A tryptophan on one of the target's loops is the landmark of this site, which also takes in a neighboring helix and an arginine-rich loop. The target is a pyridoxamine 5'-phosphate oxidase N-terminal domain-containing protein from Actinomycetes, and the binder is a nanobody. All structures and binding effects here are computed, and none is measured.

Target: MTESARDALLALADEQYVLLTTARRSGDGVPTPVWVARDGDGLVVTTGAEAGKVKRIRHTPRVTLQACDRVGRPRDGAPMIVAHATVHDDEASRAALDAALSEKYGVQYAAIRAMGRLRGRRSPGSVVLRLVAEPEAPGR

Starting nanobody: DVQLQESGGGLVQAGGSLRLSCAASGSISAMLIKGWWRQAPGKEREFVARIDIFDVIGLADSVKGRFTISIDSAENTLALQMNRLKPEDTAVYYCFALDKKIYWGQGTQVTVSS

Numbering is sequential along each chain, with no antibody scheme. Each round edits the best nanobody so far, called the working design, and is compared with it.

Round 1 puts proline in place of Arg50, a CDR2 residue that lies against target Gly116 and hydrogen-bonds to its backbone. The edit is predicted to be harmful and is dropped. Pro50 rests on target Arg119 instead, and its rigid ring and missing amide hydrogen probably suit this stretch of backbone poorly.

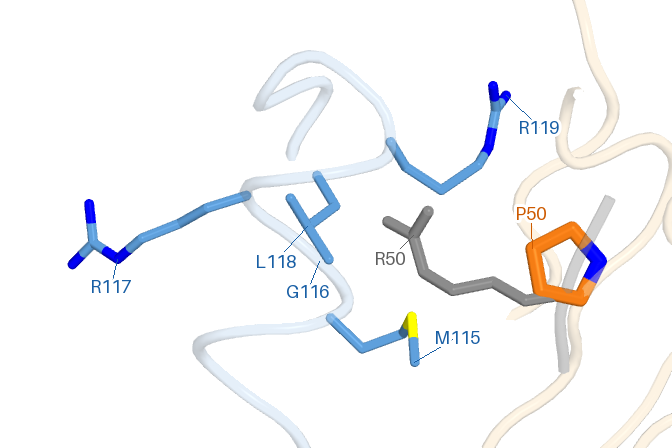
Proline in place of Arg50 near target Gly116 and Arg119, with the old side chain gray, the new one orange and target residues blue. Each close-up shows one of several predicted models, with close polar atoms joined by dashes; the text counts only contacts that most of the models share.

Round 2 tries alanine in place of Ser29 in CDR1, and glutamate for Asp55 and glutamine for Ile57 in CDR2. Ser29 has no steady contact, Asp55 forms a salt bridge with target Lys53, and Ile57 makes a backbone hydrogen bond to target Ser123. The modelled interaction gets stronger, so all three enter the working design. Ala29 stays free, Glu55 keeps the bridge, and Gln57 only grazes target Arg122 and Ser123. Glutamate's longer reach may help, but no edit is isolated.

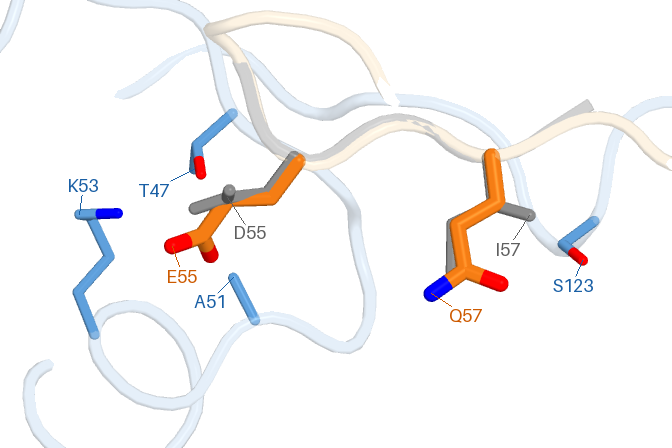
Glutamate at 55 and glutamine at 57, with target Lys53 and Ser123.

Round 3 brings arginine in place of Ser27 and tyrosine in place of Ile33, both in CDR1. Ser27 brushes target Val71, while Ile33 sits on Ile112 and Met115 of the target helix. The modelled interface deteriorates sharply, and both are discarded. Arg27 hydrogen-bonds to the Val71 backbone, and Tyr33 to the backbone of target Ile112 and Gly116. However, binder Leu32, Arg50 and Asp52 each lose a contact, which suggests the ring crowds its neighbors off the helix.

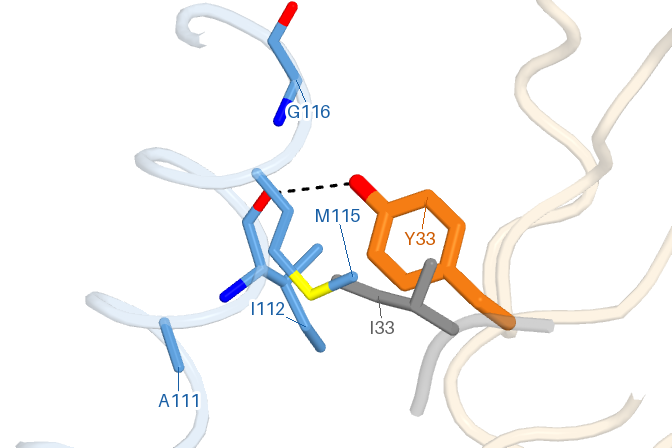
Tyrosine in place of Ile33, with target Ile112, Met115 and Gly116.

Round 4 uses lysine in place of Met31, arginine for Ile53 and glutamate for Phe54. Met31 skims target Arg70, and Ile53 skims target Trp35 and Ile112. Phe54, in CDR2, nestles among target Trp35, Thr46, Leu101, Tyr109 and Ile112, with backbone hydrogen bonds to Thr47 and Gly48. The set is predicted to be very harmful and is rejected. No reliable binding arrangement emerges. A charge in the greasy pocket is the likeliest cause, though the other edits may contribute.

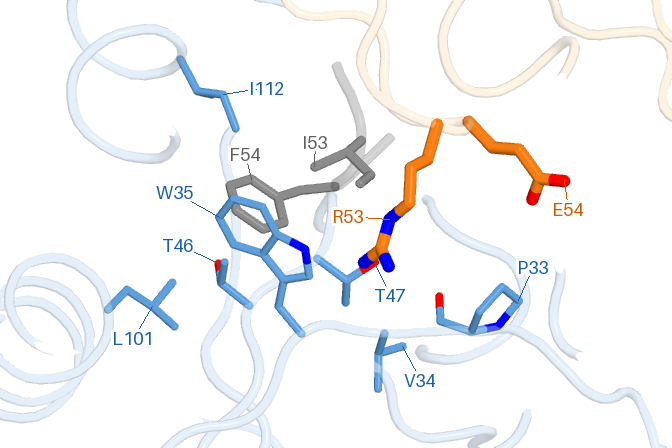
Glutamate at 54 and arginine at 53, laid onto the earlier design's pose beside target Trp35, Leu101 and Ile112.

In round 5, glutamine goes in place of Val56, a CDR2 residue in light contact with target Thr47, Gly48 and Ser126. The modelled interaction gets much weaker, so valine stays. Gln56 leans on Ser126, but binder Ala30 loses its backbone hydrogen bond to target Arg70, and binder Phe96 leaves target Met115. Such distant losses suggest the longer, polar side chain shifts the whole nanobody.

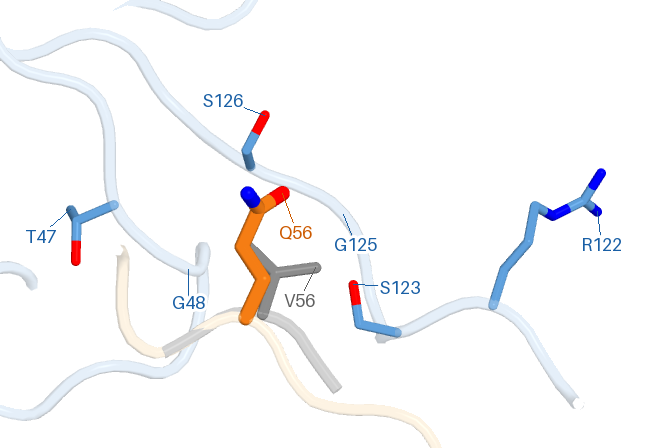
Glutamine in place of Val56, with target Thr47, Gly48 and Ser126.

Round 6 combines phenylalanine in place of Leu32, leucine for Ile33 and glutamate for Val56. Leu32 covers target Trp35, Gln108 and Ile112, and the other two sit as before. The combination is predicted to be strongly harmful, and none is kept. Glu56 gains a salt bridge with target Arg113, but Phe32 loses Trp35 and Leu33 barely reaches Met115. The lost hydrophobic fit probably outweighs the new charge pair.

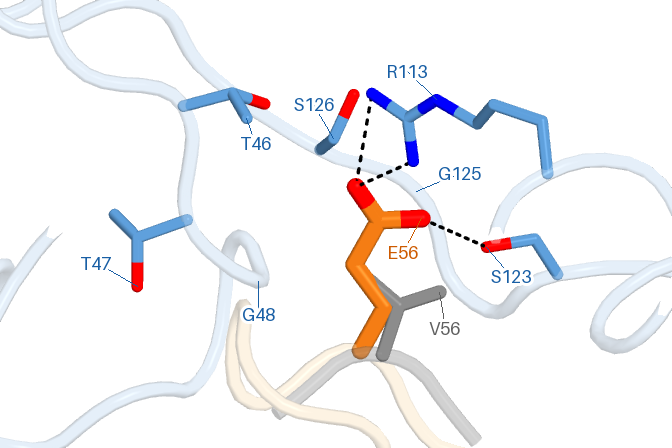
Glutamate in place of Val56, with target Arg113 and Ser126.

Round 7 tests glutamine in place of Asp52, which rests on target Ile112, and isoleucine in place of Leu98, a CDR3 residue grazing target Ala111. The modelled interface deteriorates badly, and the pair is dropped. Gln52 still meets Ile112 and Ile98 reaches target Met115, but binder Leu32 loses Ile112 and binder Arg50 lets go of Gly116. Either edit could be unsettling the fit along the helix.

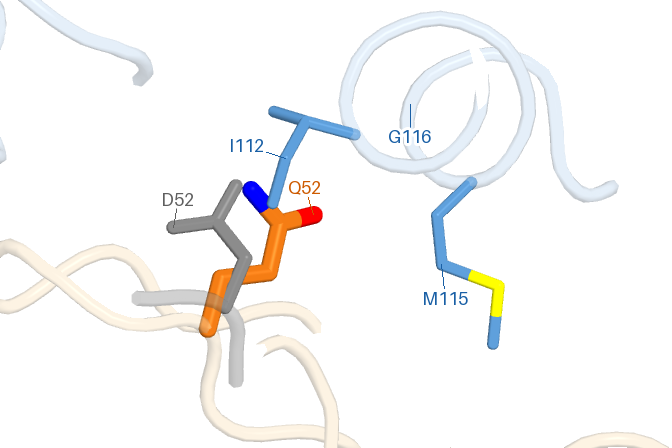
Glutamine in place of Asp52, with target Ile112, Met115 and Gly116.

Round 8 places valine where Ile33 meets target Ile112 and Met115. This is predicted to be helpful, and Val33 joins the working design. It keeps both partners, so the contacts alone don't explain the gain. Being one carbon smaller may let CDR1 settle more comfortably against the helix.

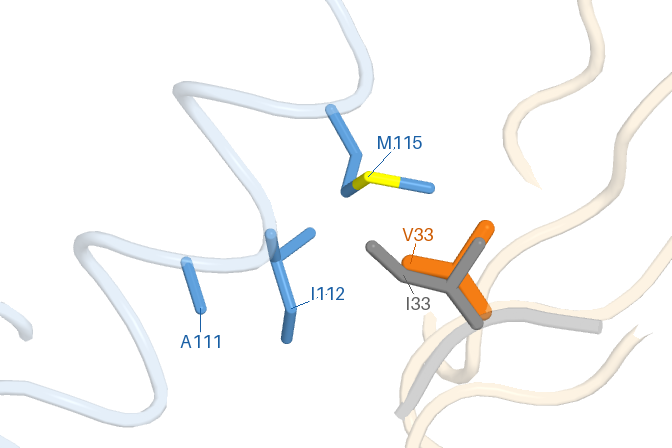
Valine in place of Ile33, with target Ile112 and Met115.

Round 9 tries tyrosine in place of Val33, on the same two helix residues. The modelled interaction becomes far weaker, and valine remains. Tyr33 again hydrogen-bonds to the helix backbone, while binder Leu32, Arg50 and Phe96 lose target Gln108, Gly116 and Met115, respectively. With the edit now isolated, excess bulk looks like the problem.

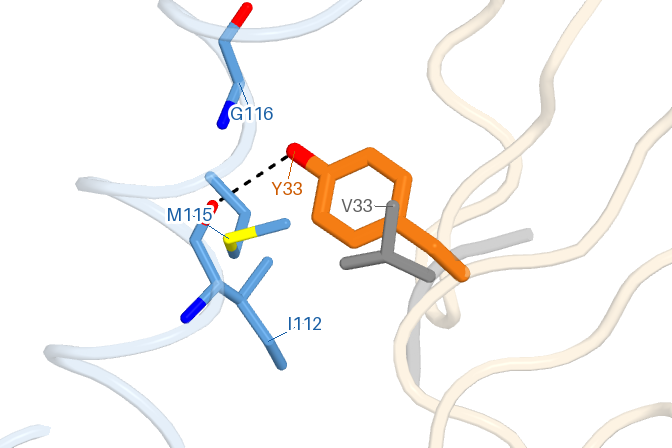
Tyrosine in place of Val33, with target Ile112, Met115 and Gly116.

Round 10 pairs aspartate in place of Glu55 with phenylalanine in place of Leu98. Glu55 bridges to target Lys53 and now also touches Ala51, while Leu98 brushes target Ala111 and Met115. A large deterioration of the modelled interface rules the pair out. Asp55 keeps the bridge but loses Ala51. Phe98 settles on Ala111 and Met115, possibly displacing binder Phe96, which loses Met115.

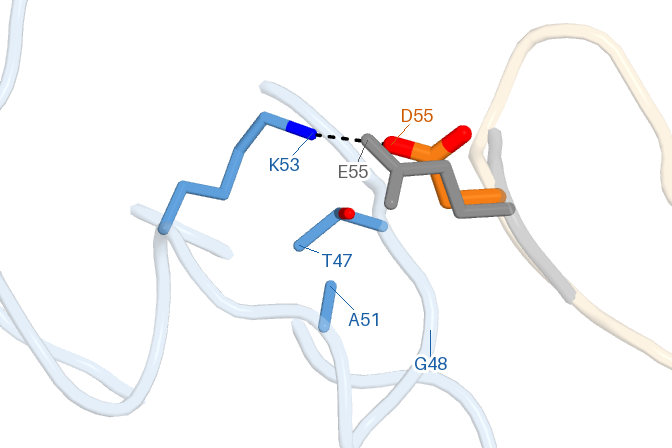
Aspartate in place of Glu55, with target Ala51 and Lys53.

Round 11 puts glycine in place of Ser27, beside target Val71, and threonine in place of Asp99, the CDR3 salt-bridge partner of target Arg70. The modelled interaction gets weaker, and neither is retained. Neither new residue holds a steady contact, and binder Ala30 loses its hydrogen bond to Arg70. The acid probably helps hold that arginine where CDR1 can reach it.

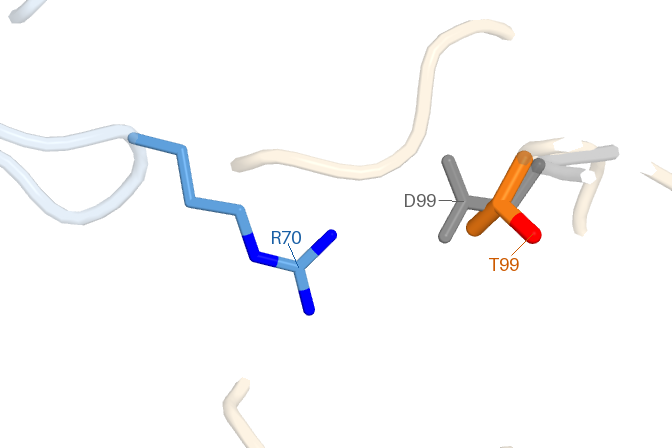
Threonine in place of Asp99, with target Arg70.

Round 12 has aspartate in place of both Glu55 and Val56, plus isoleucine in place of Gln57. In the working design these touch target Lys53 and Ala51, Ser126, and Ser123, respectively, the last through a backbone hydrogen bond. The trio is predicted to be harmful and is set aside. Asp55 retains only the salt bridge, Asp56 comes off Ser126, and Ile57 lacks the hydrogen bond, so CDR2 seems to sit more loosely.

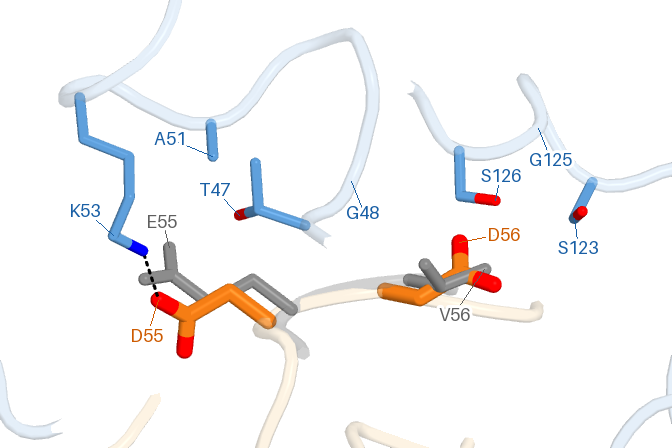
Aspartates at 55 and 56, with target Ala51, Lys53 and Ser126.

Round 13 introduces isoleucine in place of Val33 and aspartate in place of both Val56 and Gly58. The valines contact the target helix and Ser126, while Gly58 skims target Ser123. The modelled interface deteriorates severely, and the edits are abandoned. The nanobody finds no dependable placement. Ile33 and Asp56 have each allowed one before, so suspicion falls on Asp58 or on the clustered negative charge.

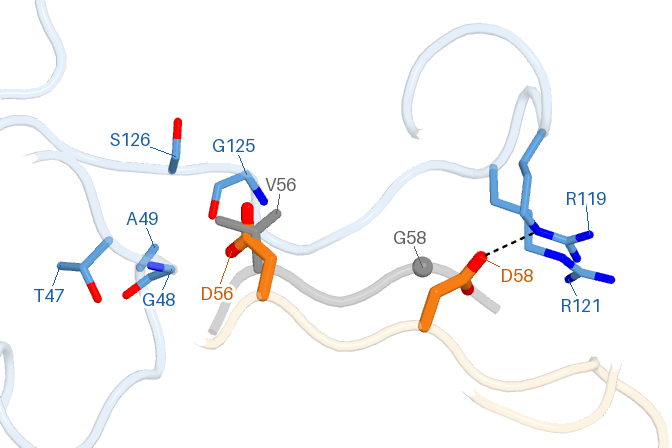
Aspartates at 56 and 58, with target Arg119, Arg121 and Ser126.

Round 14 takes alanine in place of Ser27, which grazes target Val71, and leucine in place of Arg50, now hydrogen-bonded to the backbone of target Gly116 and Arg119. The modelled interface improves, and both enter the working design. Ala27 still only grazes Val71, while Leu50 lies against target Leu118 and Arg119. Binder Leu59 and Lys64 gain hydrogen bonds to the backbone of target Gly120 and Arg121, respectively. Replacing a positive charge with a hydrophobic side chain plausibly draws this arginine-rich loop closer, though leucine is not tested alone.

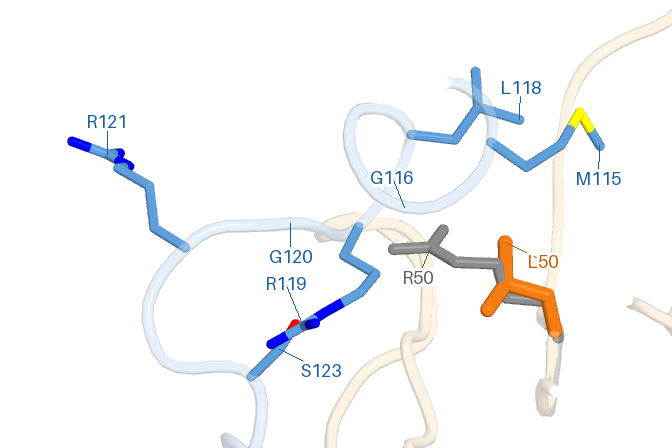
Leucine in place of Arg50, with target Leu118, Arg119, Gly120 and Arg121.

Round 15 puts tyrosine in place of Leu59, whose backbone hydrogen-bonds to that of target Gly120. The edit is predicted to be harmless but brings no clear gain, so leucine stays. Tyr59 makes the same bond, which presumably depends little on the side chain.

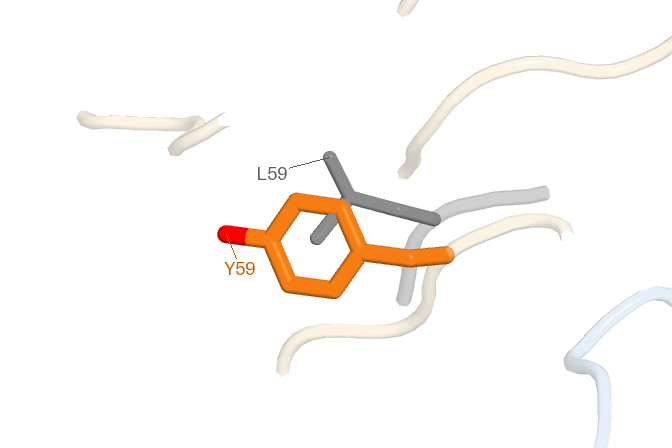
Tyrosine in place of Leu59, with no target residue near enough to draw.

Round 16 tries tryptophan in place of Gly58, isoleucine for Leu98 and glutamate for Asp99. Gly58 skims target Arg119 and Ser123, Leu98 rests on target Ala111, and Asp99 pairs with target Arg70. The modelled interaction gets much weaker, and all are dropped. Trp58 reaches target Gly116 and Arg121, Ile98 leaves Ala111, and Glu99 keeps the bridge. Binder Ala30, Val33 and Phe47 each lose a contact, perhaps because the large ring pries the surfaces apart.

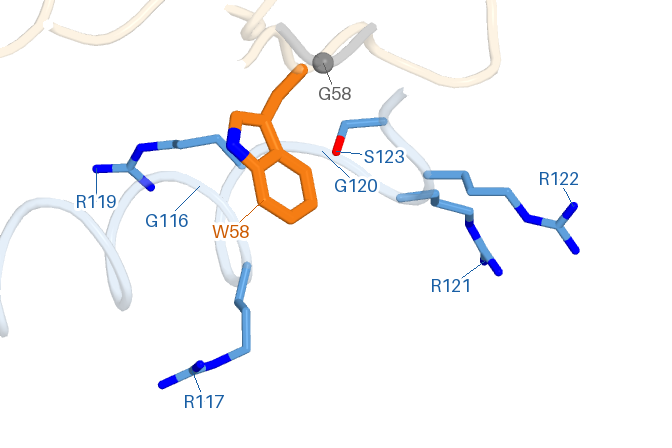
Tryptophan in place of Gly58, with target Gly116, Arg119 and Arg121.

Round 17 uses isoleucine in place of Val33, on target Ile112 and Met115, and phenylalanine in place of Ile53, which brushes target Trp35 and Ile112. The pair is predicted to be harmful and is not kept. Ile33 holds the same partners and Phe53 spreads over target Tyr17, Val34 and Trp35, while binder Leu98 loses Ala111. Undoing round 8 may account for the decline, leaving phenylalanine's own effect uncertain.

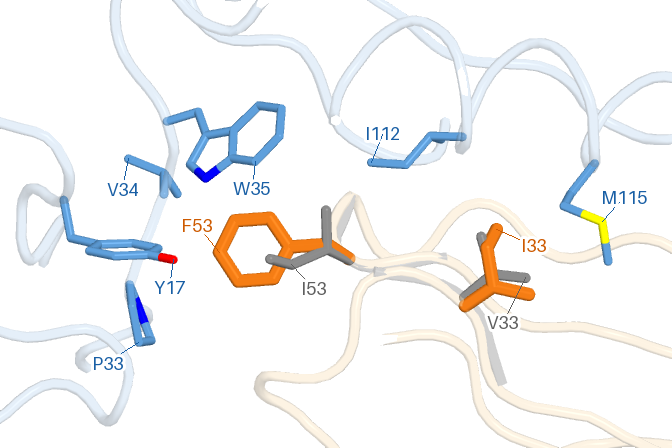
Phenylalanine at 53 and isoleucine at 33, with target Tyr17, Trp35, Ile112 and Met115.

The best design overall is the one from round 14, carrying the edits Ala27, Ala29, Val33, Leu50, Glu55 and Gln57. Its modelled interface is confidently placed and much improved over the start.

Final nanobody: DVQLQESGGGLVQAGGSLRLSCAASGAIAAMLVKGWWRQAPGKEREFVALIDIFEVQGLADSVKGRFTISIDSAENTLALQMNRLKPEDTAVYYCFALDKKIYWGQGTQVTVSS

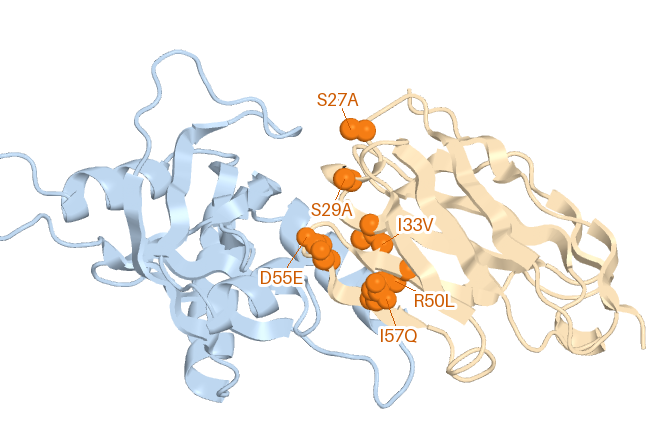
The final complex, with the target pale blue, the binder pale orange and the changed side chains as orange spheres.

For this target, the predictions favor a closely fitted hydrophobic center. Binder Phe54 fills the pocket by target Trp35, Leu32 and a small Val33 meet the helix at Ile112, and Phe96 and Leu98 cover target Met115 and Ala111. Around that center, they favor acids at binder 55 and 99 facing target Lys53 and Arg70, with glutamate at 55 and aspartate at 99 in the best design. Toward the arginine-rich loop, they favor leucine at 50, valine at 56 and glycine at 58, with hydrogen bonds from binder positions 59, 61 and 64.

The predictions argue against proline at 50, tyrosine at 33 and longer polar residues at 56. Less certainly, since these edits come in groups, they also argue against charge at 54, acids at 56, and bulk or charge at 58. A new hydrogen bond or salt bridge is not expected to pay off if it costs the surrounding fit.